Variants of a minibinder against an ankyrin repeat protein

The target was an ankyrin repeat domain-containing protein from Alphaproteobacteria.

Target sequence: MKELDHMPFPDWFRSLLPRRDPQPKGEVTEAIRDRAGRTELMNAVVDGDDARVRRLLDDGAEPDDVDKAGWCALHFAAQECSEKMVKMLVKAGANLELREKYGNTPLWRAVSNYRGGAEVISTLLEVGANPDAENKSGVSPREMANTIANYDTAKFFENY

Starting binder sequence: SEKERKLKILLKIAVHYTIMFNGAVEEVEEAVEDGGEKLPEKLEILRQFIWSMIFVAKSIAAL

The two are predicted to dock like this:
């Protein structure tokens, strides 16, 4: 990945990087989905079921599937402010830059929903999430952090 | 000015949240018609948008 030469990854992320070729099999398999278009992986993330998420990812569940609104599992993990879920999904190779139907990335959702809890913003930035990825309204995660005065999230962006 | 620049960004955020809020309301209505499947989750997402809009209002008041 050219991103590895462009931005250093934190040690915890490097220790988790798989040594495998990202070549999936050419098989097309539709995941079973509920009425909202959610896969079992997405529902396990929403349920906060760590063991189930781990099992599904170990069994090869696709982290980049999206529901009818364009939400991937990482969007849900960011919305729930779950650092543990974010780390598991990133380890499984989740795309950091998927945009749901309003154009928001997982990092944008994390800034929007930050309430002083888990360090999801820091984790996503450390693994290379784009702080300047504008949504459909032209607002980036960095602009959110620098403009909304309720919590001091801007400091998480200082080195990025 | 810096206040004018921040206000323009806050207005973009407010419009964006309004669009998302309207979508969340539609999802709650759909969940009700579907017999309540996922309704608690849809209500929680709606509640989170309400908080986000309050934070925008607070930010405007602080200019």

All structures and binding outcomes described here were predicted by computer, and none was measured.

The first round applied L10H/K12F/Y17Q/K42Q to the starting design, which served as the baseline. In the binder's first helix, L10 had rested on target T147 and K12 on target V139, while Y17 had packed against target W108 and hydrogen-bonded to S112. K42, in the second helix, had sat near the like-charged target R38. Computed binding fell sharply, and the variant was dropped. It could not be placed reliably on the target, and no single mutation could be blamed.

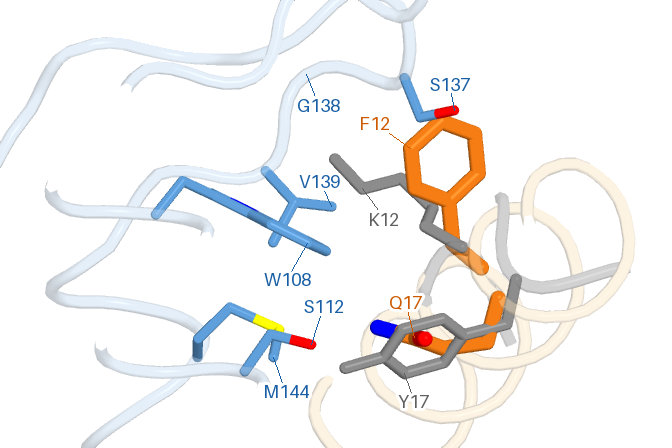
K12F and Y17Q overlaid on the baseline pose near target W108, S112 and V139, with old side chains gray, new ones orange and target residues blue. Only one of the repeated predictions is pictured each time, with dashes for its possible hydrogen bonds; the text counts only contacts that most of the models share.

Round 2 tested I9Q/L10G/H16A/E41Y. Binder I9 and L10 had both touched target T147, and E41 had formed a salt bridge with target R38. H16 had lain against target Y102 and W108 while hydrogen-bonding to N104, N135 and S137. The set was predicted to be very harmful and gave no dependable complex. Removing the histidine's network was a plausible cause, although glycine may also have destabilized the helix.

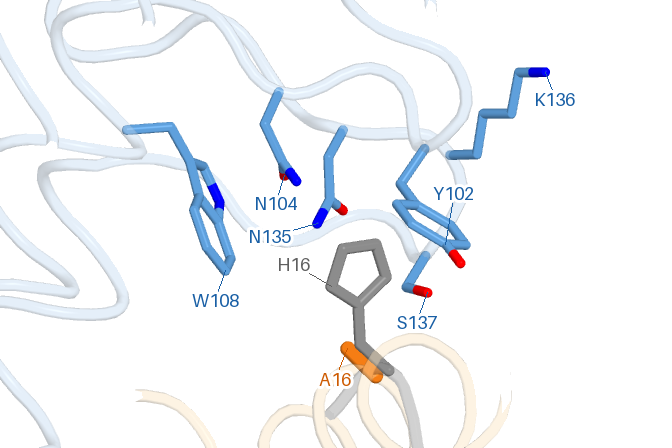
H16A among target Y102, N104, W108, N135 and S137.

Round 3 introduced K6A/K12R/D34Q/F55V. Binder K6 had grazed target N146 and T147, K12 had met target V139, binder D34 had brushed target R35, and F55 had covered target N150 and Y151. The variant was expected to be a weaker binder and was set aside. R12 reached target S137 as well as V139, and Q34 hydrogen-bonded to target R35. However, A6 made no lasting contact, V55 lost target Y151, and binder I13 slipped off target T147. These losses may have outweighed the additions.

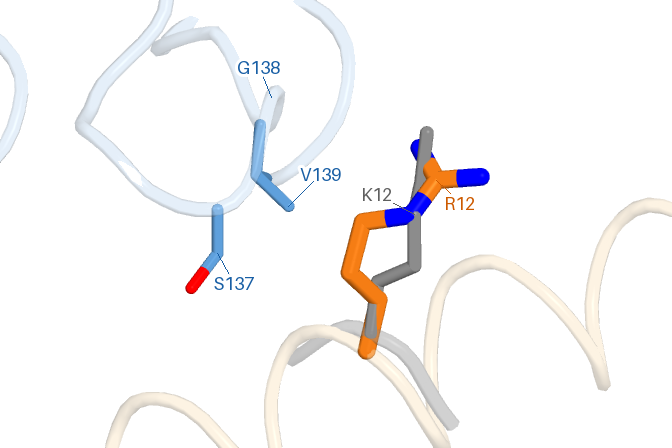
K12R beside target S137, G138 and V139.

In round 4, Q48N shortened a second-helix side chain that had hydrogen-bonded to target Q79. The mutation was predicted to be harmless but offered no advantage and was not kept. N48 bonded to target R115 instead, and binder E37 lost its salt bridge to target R35. The exchange of polar partners appeared roughly even.

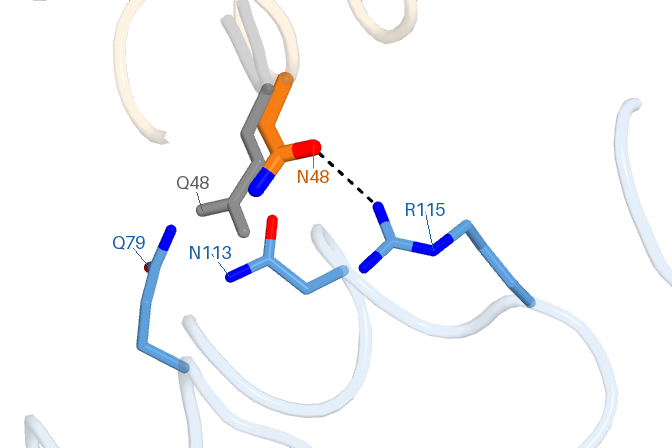
Q48N with target Q79, N113 and R115.

Round 5 made I45N, replacing a second-helix isoleucine that had no persistent contact with the target. Computed binding went up, and this variant became the baseline. N45 only skimmed target Q79, binder Q48 lost its bond to that residue, and binder K6 settled onto target T147. A polar side chain may have suited these surroundings better, but the contacts did not clearly explain the gain.

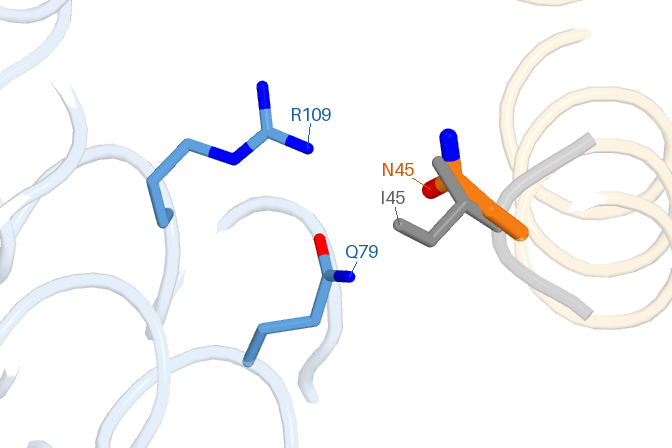
I45N near target Q79 and R109.

Round 6 tried I13L in the first helix, where isoleucine had packed among target V139, M144, T147 and I148. The mutation was predicted to be helpful and was carried forward. Leucine gave up target T147 but reached W108, and binder I9 gained contact with target E143. Since the two side chains are equal in size, branching farther from the backbone probably gave a better fit to this hydrophobic pocket.

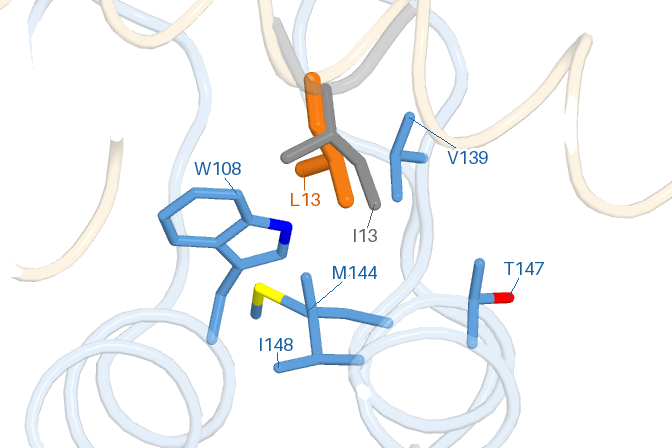
I13L among target W108, V139, M144, T147 and I148.

In round 7, E44K reversed the charge of a second-helix residue with no regular partner on the target. Computed binding was essentially unchanged, and the baseline stood. K44 formed a salt bridge with target E80, binder N45 bonded to target Q79, and binder V56 met target I148, while F55 lost target Y151. An attractive new charge pair was evidently no guarantee of a gain.

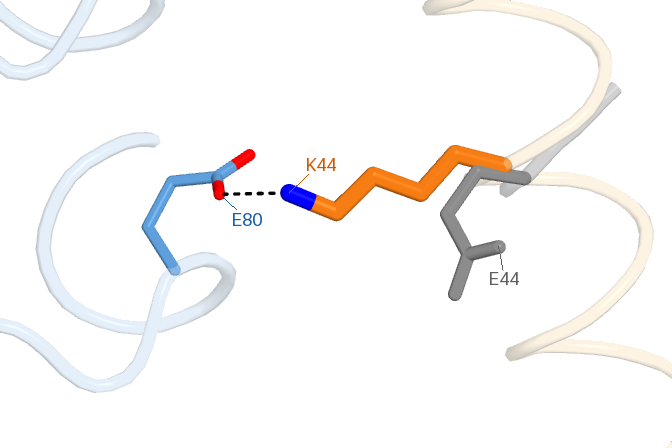
E44K opposite target E80.

Round 8 examined L13R, at the leucine seated among target W108, V139, M144 and I148. The variant was expected to be a far weaker binder and was discarded. No reliable bound arrangement emerged, probably because a long, charged side chain was costly to bury among nonpolar residues.

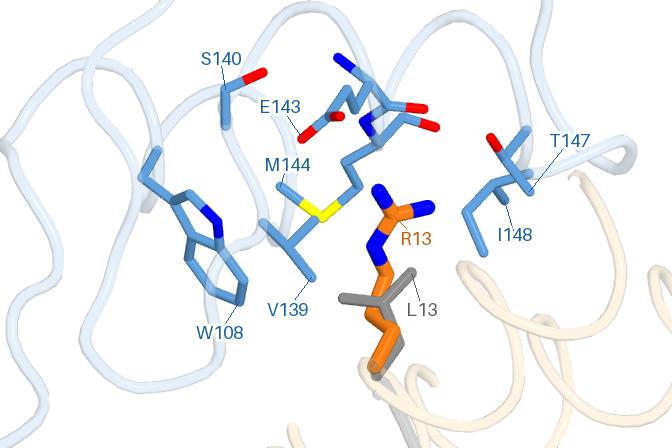
L13R overlaid on the baseline pose near target W108, V139, M144 and I148.

Round 9 combined I9V/D34Q/K38E/S52E. Binder I9 had leaned on target E143 and T147, and S52 had lightly touched target S112 and R115. Binder D34 had paired with target R35, while binder K38 had paired with target D34 and lain near target R38. Computed binding dropped steeply, so none was retained. V9 lost target E143, and both salt bridges disappeared, although E52 gained one with target R109 and a hydrogen bond to S112. The lost contacts or the larger residue at binder position 52 could have been responsible.

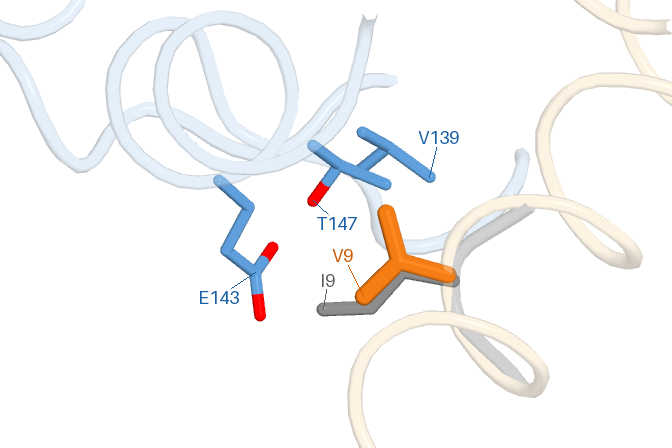
I9V beside target V139, E143 and T147.

Round 10 introduced L10F/M20G/E41M/F49Q. Binder L10 had contacted target T147, and M20 the rings of target Y102 and W108. E41 had paired with target R38 and touched V46, while F49 had grazed target R109. The combination was predicted to be very harmful, and the variant had no trustworthy placement. Glycine would have removed the methionine's packing, and M41 could not form a salt bridge, but their effects were not separated.

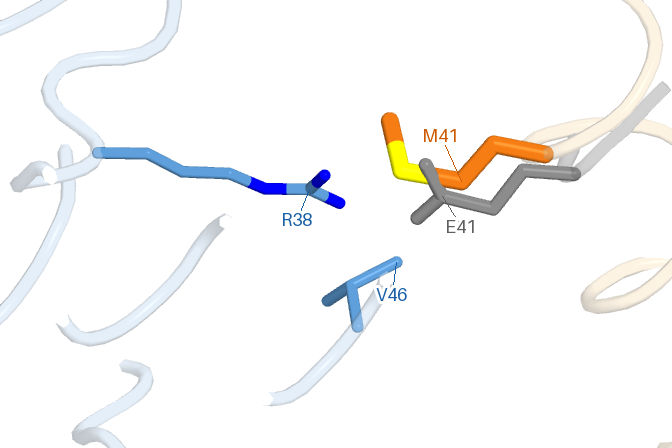
E41M overlaid on the baseline pose near target R38 and V46.

Round 11 altered the second helix with E44K/F49V/W51D/K58D. Binder E44 and K58 had lacked stable partners, while F49 and W51 had only brushed target R109 and R115, respectively. The variant was expected to be a stronger binder and became the baseline. K44 paired with target E80, D58 hydrogen-bonded to target N150, and binder N45 bonded to target Q79. V49 made no lasting contact, and D51 remained marginal to target R115. Because E44K alone had been neutral, the gain probably required at least one of the other mutations.

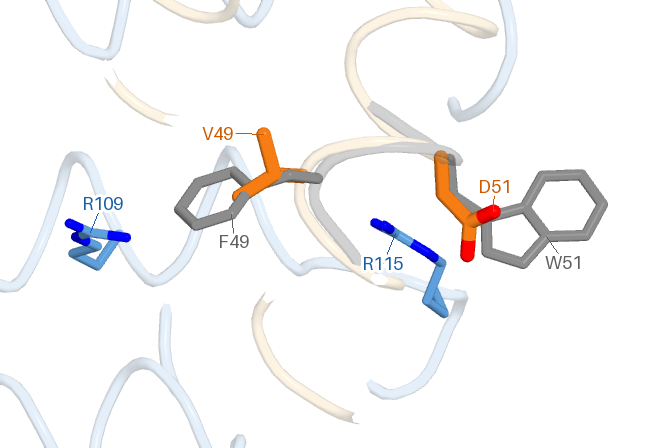
W51D and F49V near target R109 and R115.

In round 12, L13V shortened the side chain that had contacted target W108, V139, M144 and I148. Computed binding went down, and leucine stayed. Valine held target V139 and M144 but lost W108 and I148, suggesting that it was too short to span the pocket.

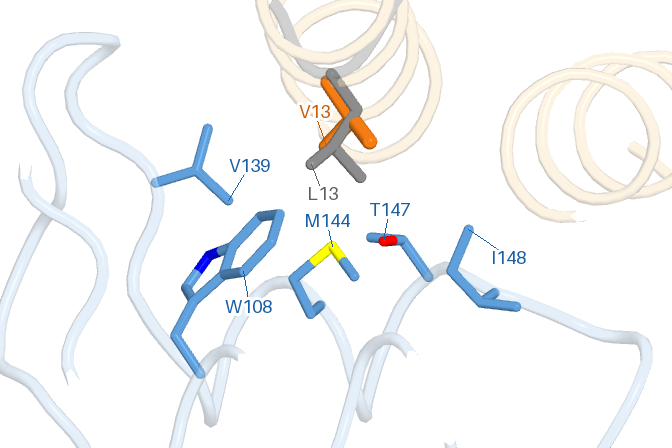
L13V among target W108, V139, M144 and I148.

Round 13 tested K12T, at the lysine lying against target V139. This mutation was predicted to be very harmful and was rejected. No credible complex was obtained, leaving the reason uncertain. Threonine may have lacked the reach of lysine's hydrocarbon stem, and it is also less favorable in a helix.

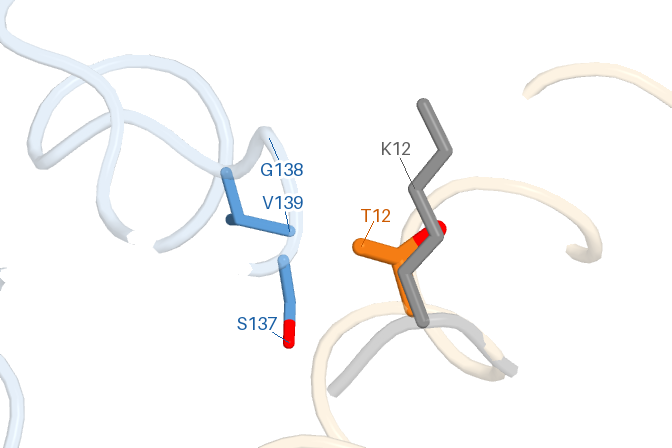
K12T overlaid on the baseline pose near target S137, G138 and V139.

Round 14 applied E41D/Q48T/V56Y/D58T. Binder E41 had engaged target R38 and V46, and D58 had bonded to target N150. Q48 had skimmed target Q79, N113 and R115, as V56 had target I148. Computed binding fell greatly, and the baseline was kept. D41 preserved the salt bridge but lost target V46, T58 touched target N150 without a hydrogen bond, and Y56 found no steady partner. Binder L13 and M20 also lost target I148 and W108, respectively, so disturbed first-helix packing may have outweighed new polar contacts elsewhere.

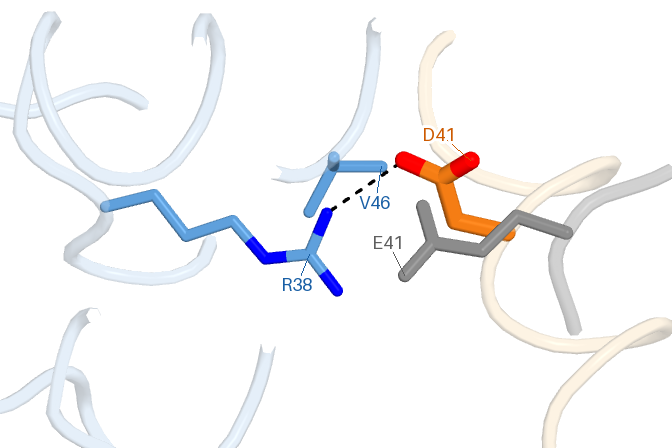
E41D with target R38 and V46.

In round 15, F55D replaced a second-helix ring that had rested on target R115, N150 and Y151. The mutation was predicted to be harmless, though it was not adopted. D55 formed a salt bridge with target R115 and a hydrogen bond to N150, and binder S52 bonded to target S112. These polar contacts may have compensated for the missing ring.

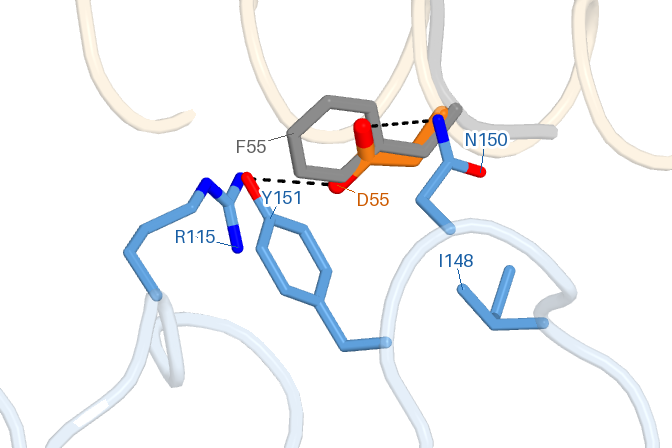
F55D near target R115, I148, N150 and Y151.

Round 16 tried F55N, putting a neutral amide in place of the same ring. Computed binding stayed about level, and phenylalanine remained. N55 touched only target N150, which suggested that the ring's wider packing had contributed little and needed little compensation.

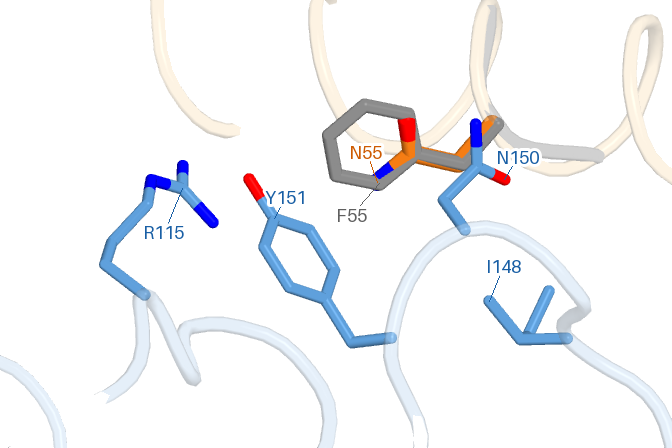
F55N beside target R115, I148, N150 and Y151.

Round 17 made F55Q, again at the ring facing target R115, N150 and Y151. The variant was expected to bind about as well as the baseline and did not replace it. Q55 lay against target I148, N150 and Y151, and binder D51 gained a salt bridge to target R115. The position thus appeared to accept quite different chemistries.

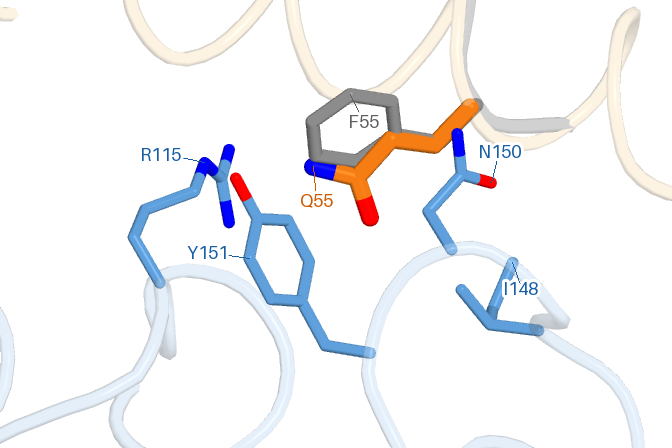
F55Q with target R115, I148, N150 and Y151.

In round 18, L13W placed an aromatic side chain where leucine had met target W108, V139, M144 and I148. The mutation was predicted to be very harmful, and leucine was retained. The variant could not be positioned with confidence, most likely because tryptophan was too bulky for the pocket.

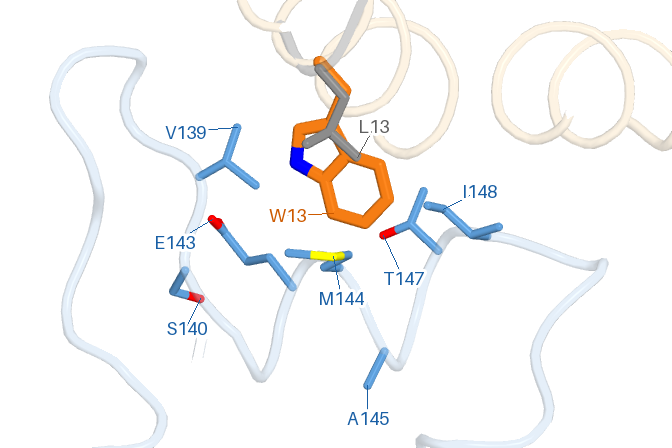
L13W overlaid on the baseline pose near target V139, M144, T147 and I148.

The best design was that of round 11, which carried I13L/E44K/I45N/F49V/W51D/K58D. Its interface was modelled with confidence, and it was expected to be a far stronger binder than the starting design.

Final binder sequence: SEKERKLKILLKLAVHYTIMFNGAVEEVEEAVEDGGEKLPEKLKNLRQVIDSMIFVADSIAAL

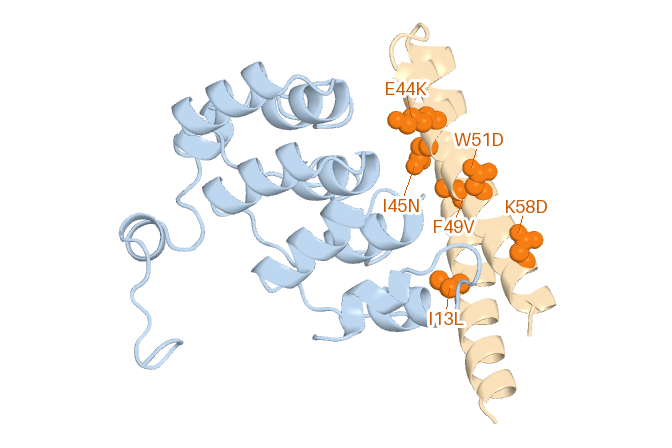
The whole final complex, with the target pale blue, the binder pale orange and side chains that differ from the start as orange spheres.

Overall, the predictions favored a binder whose first helix fitted closely against target Y102, W108, V139, M144 and I148. Binder position 13 needed a medium-sized hydrophobic residue: leucine ranked above isoleucine and valine, and far above arginine and tryptophan. At binder position 12, lysine was strongly preferred to threonine. Binder H16 and Y17 combined ring packing with hydrogen bonds, I19 and M20 covered target Y102, and I9 and L10 covered target T147. Every set of mutations that reached this group greatly lowered computed binding, although none of these residues was tested alone.

Along the second helix, the predictions favored a largely polar face. Asparagine was preferred to isoleucine at binder position 45, beside target Q79. The best design also matched E41, K44 and D58 with target R38, E80 and N150, and binder D34 and K38 with target R35 and D34, though no individual benefit was established for these pairs. Binder position 55 accepted phenylalanine, aspartate, asparagine or glutamine about equally. The predictions chiefly argued against shrinking, overfilling or charging position 13, and against giving up first-helix packing in exchange for extra polar contacts.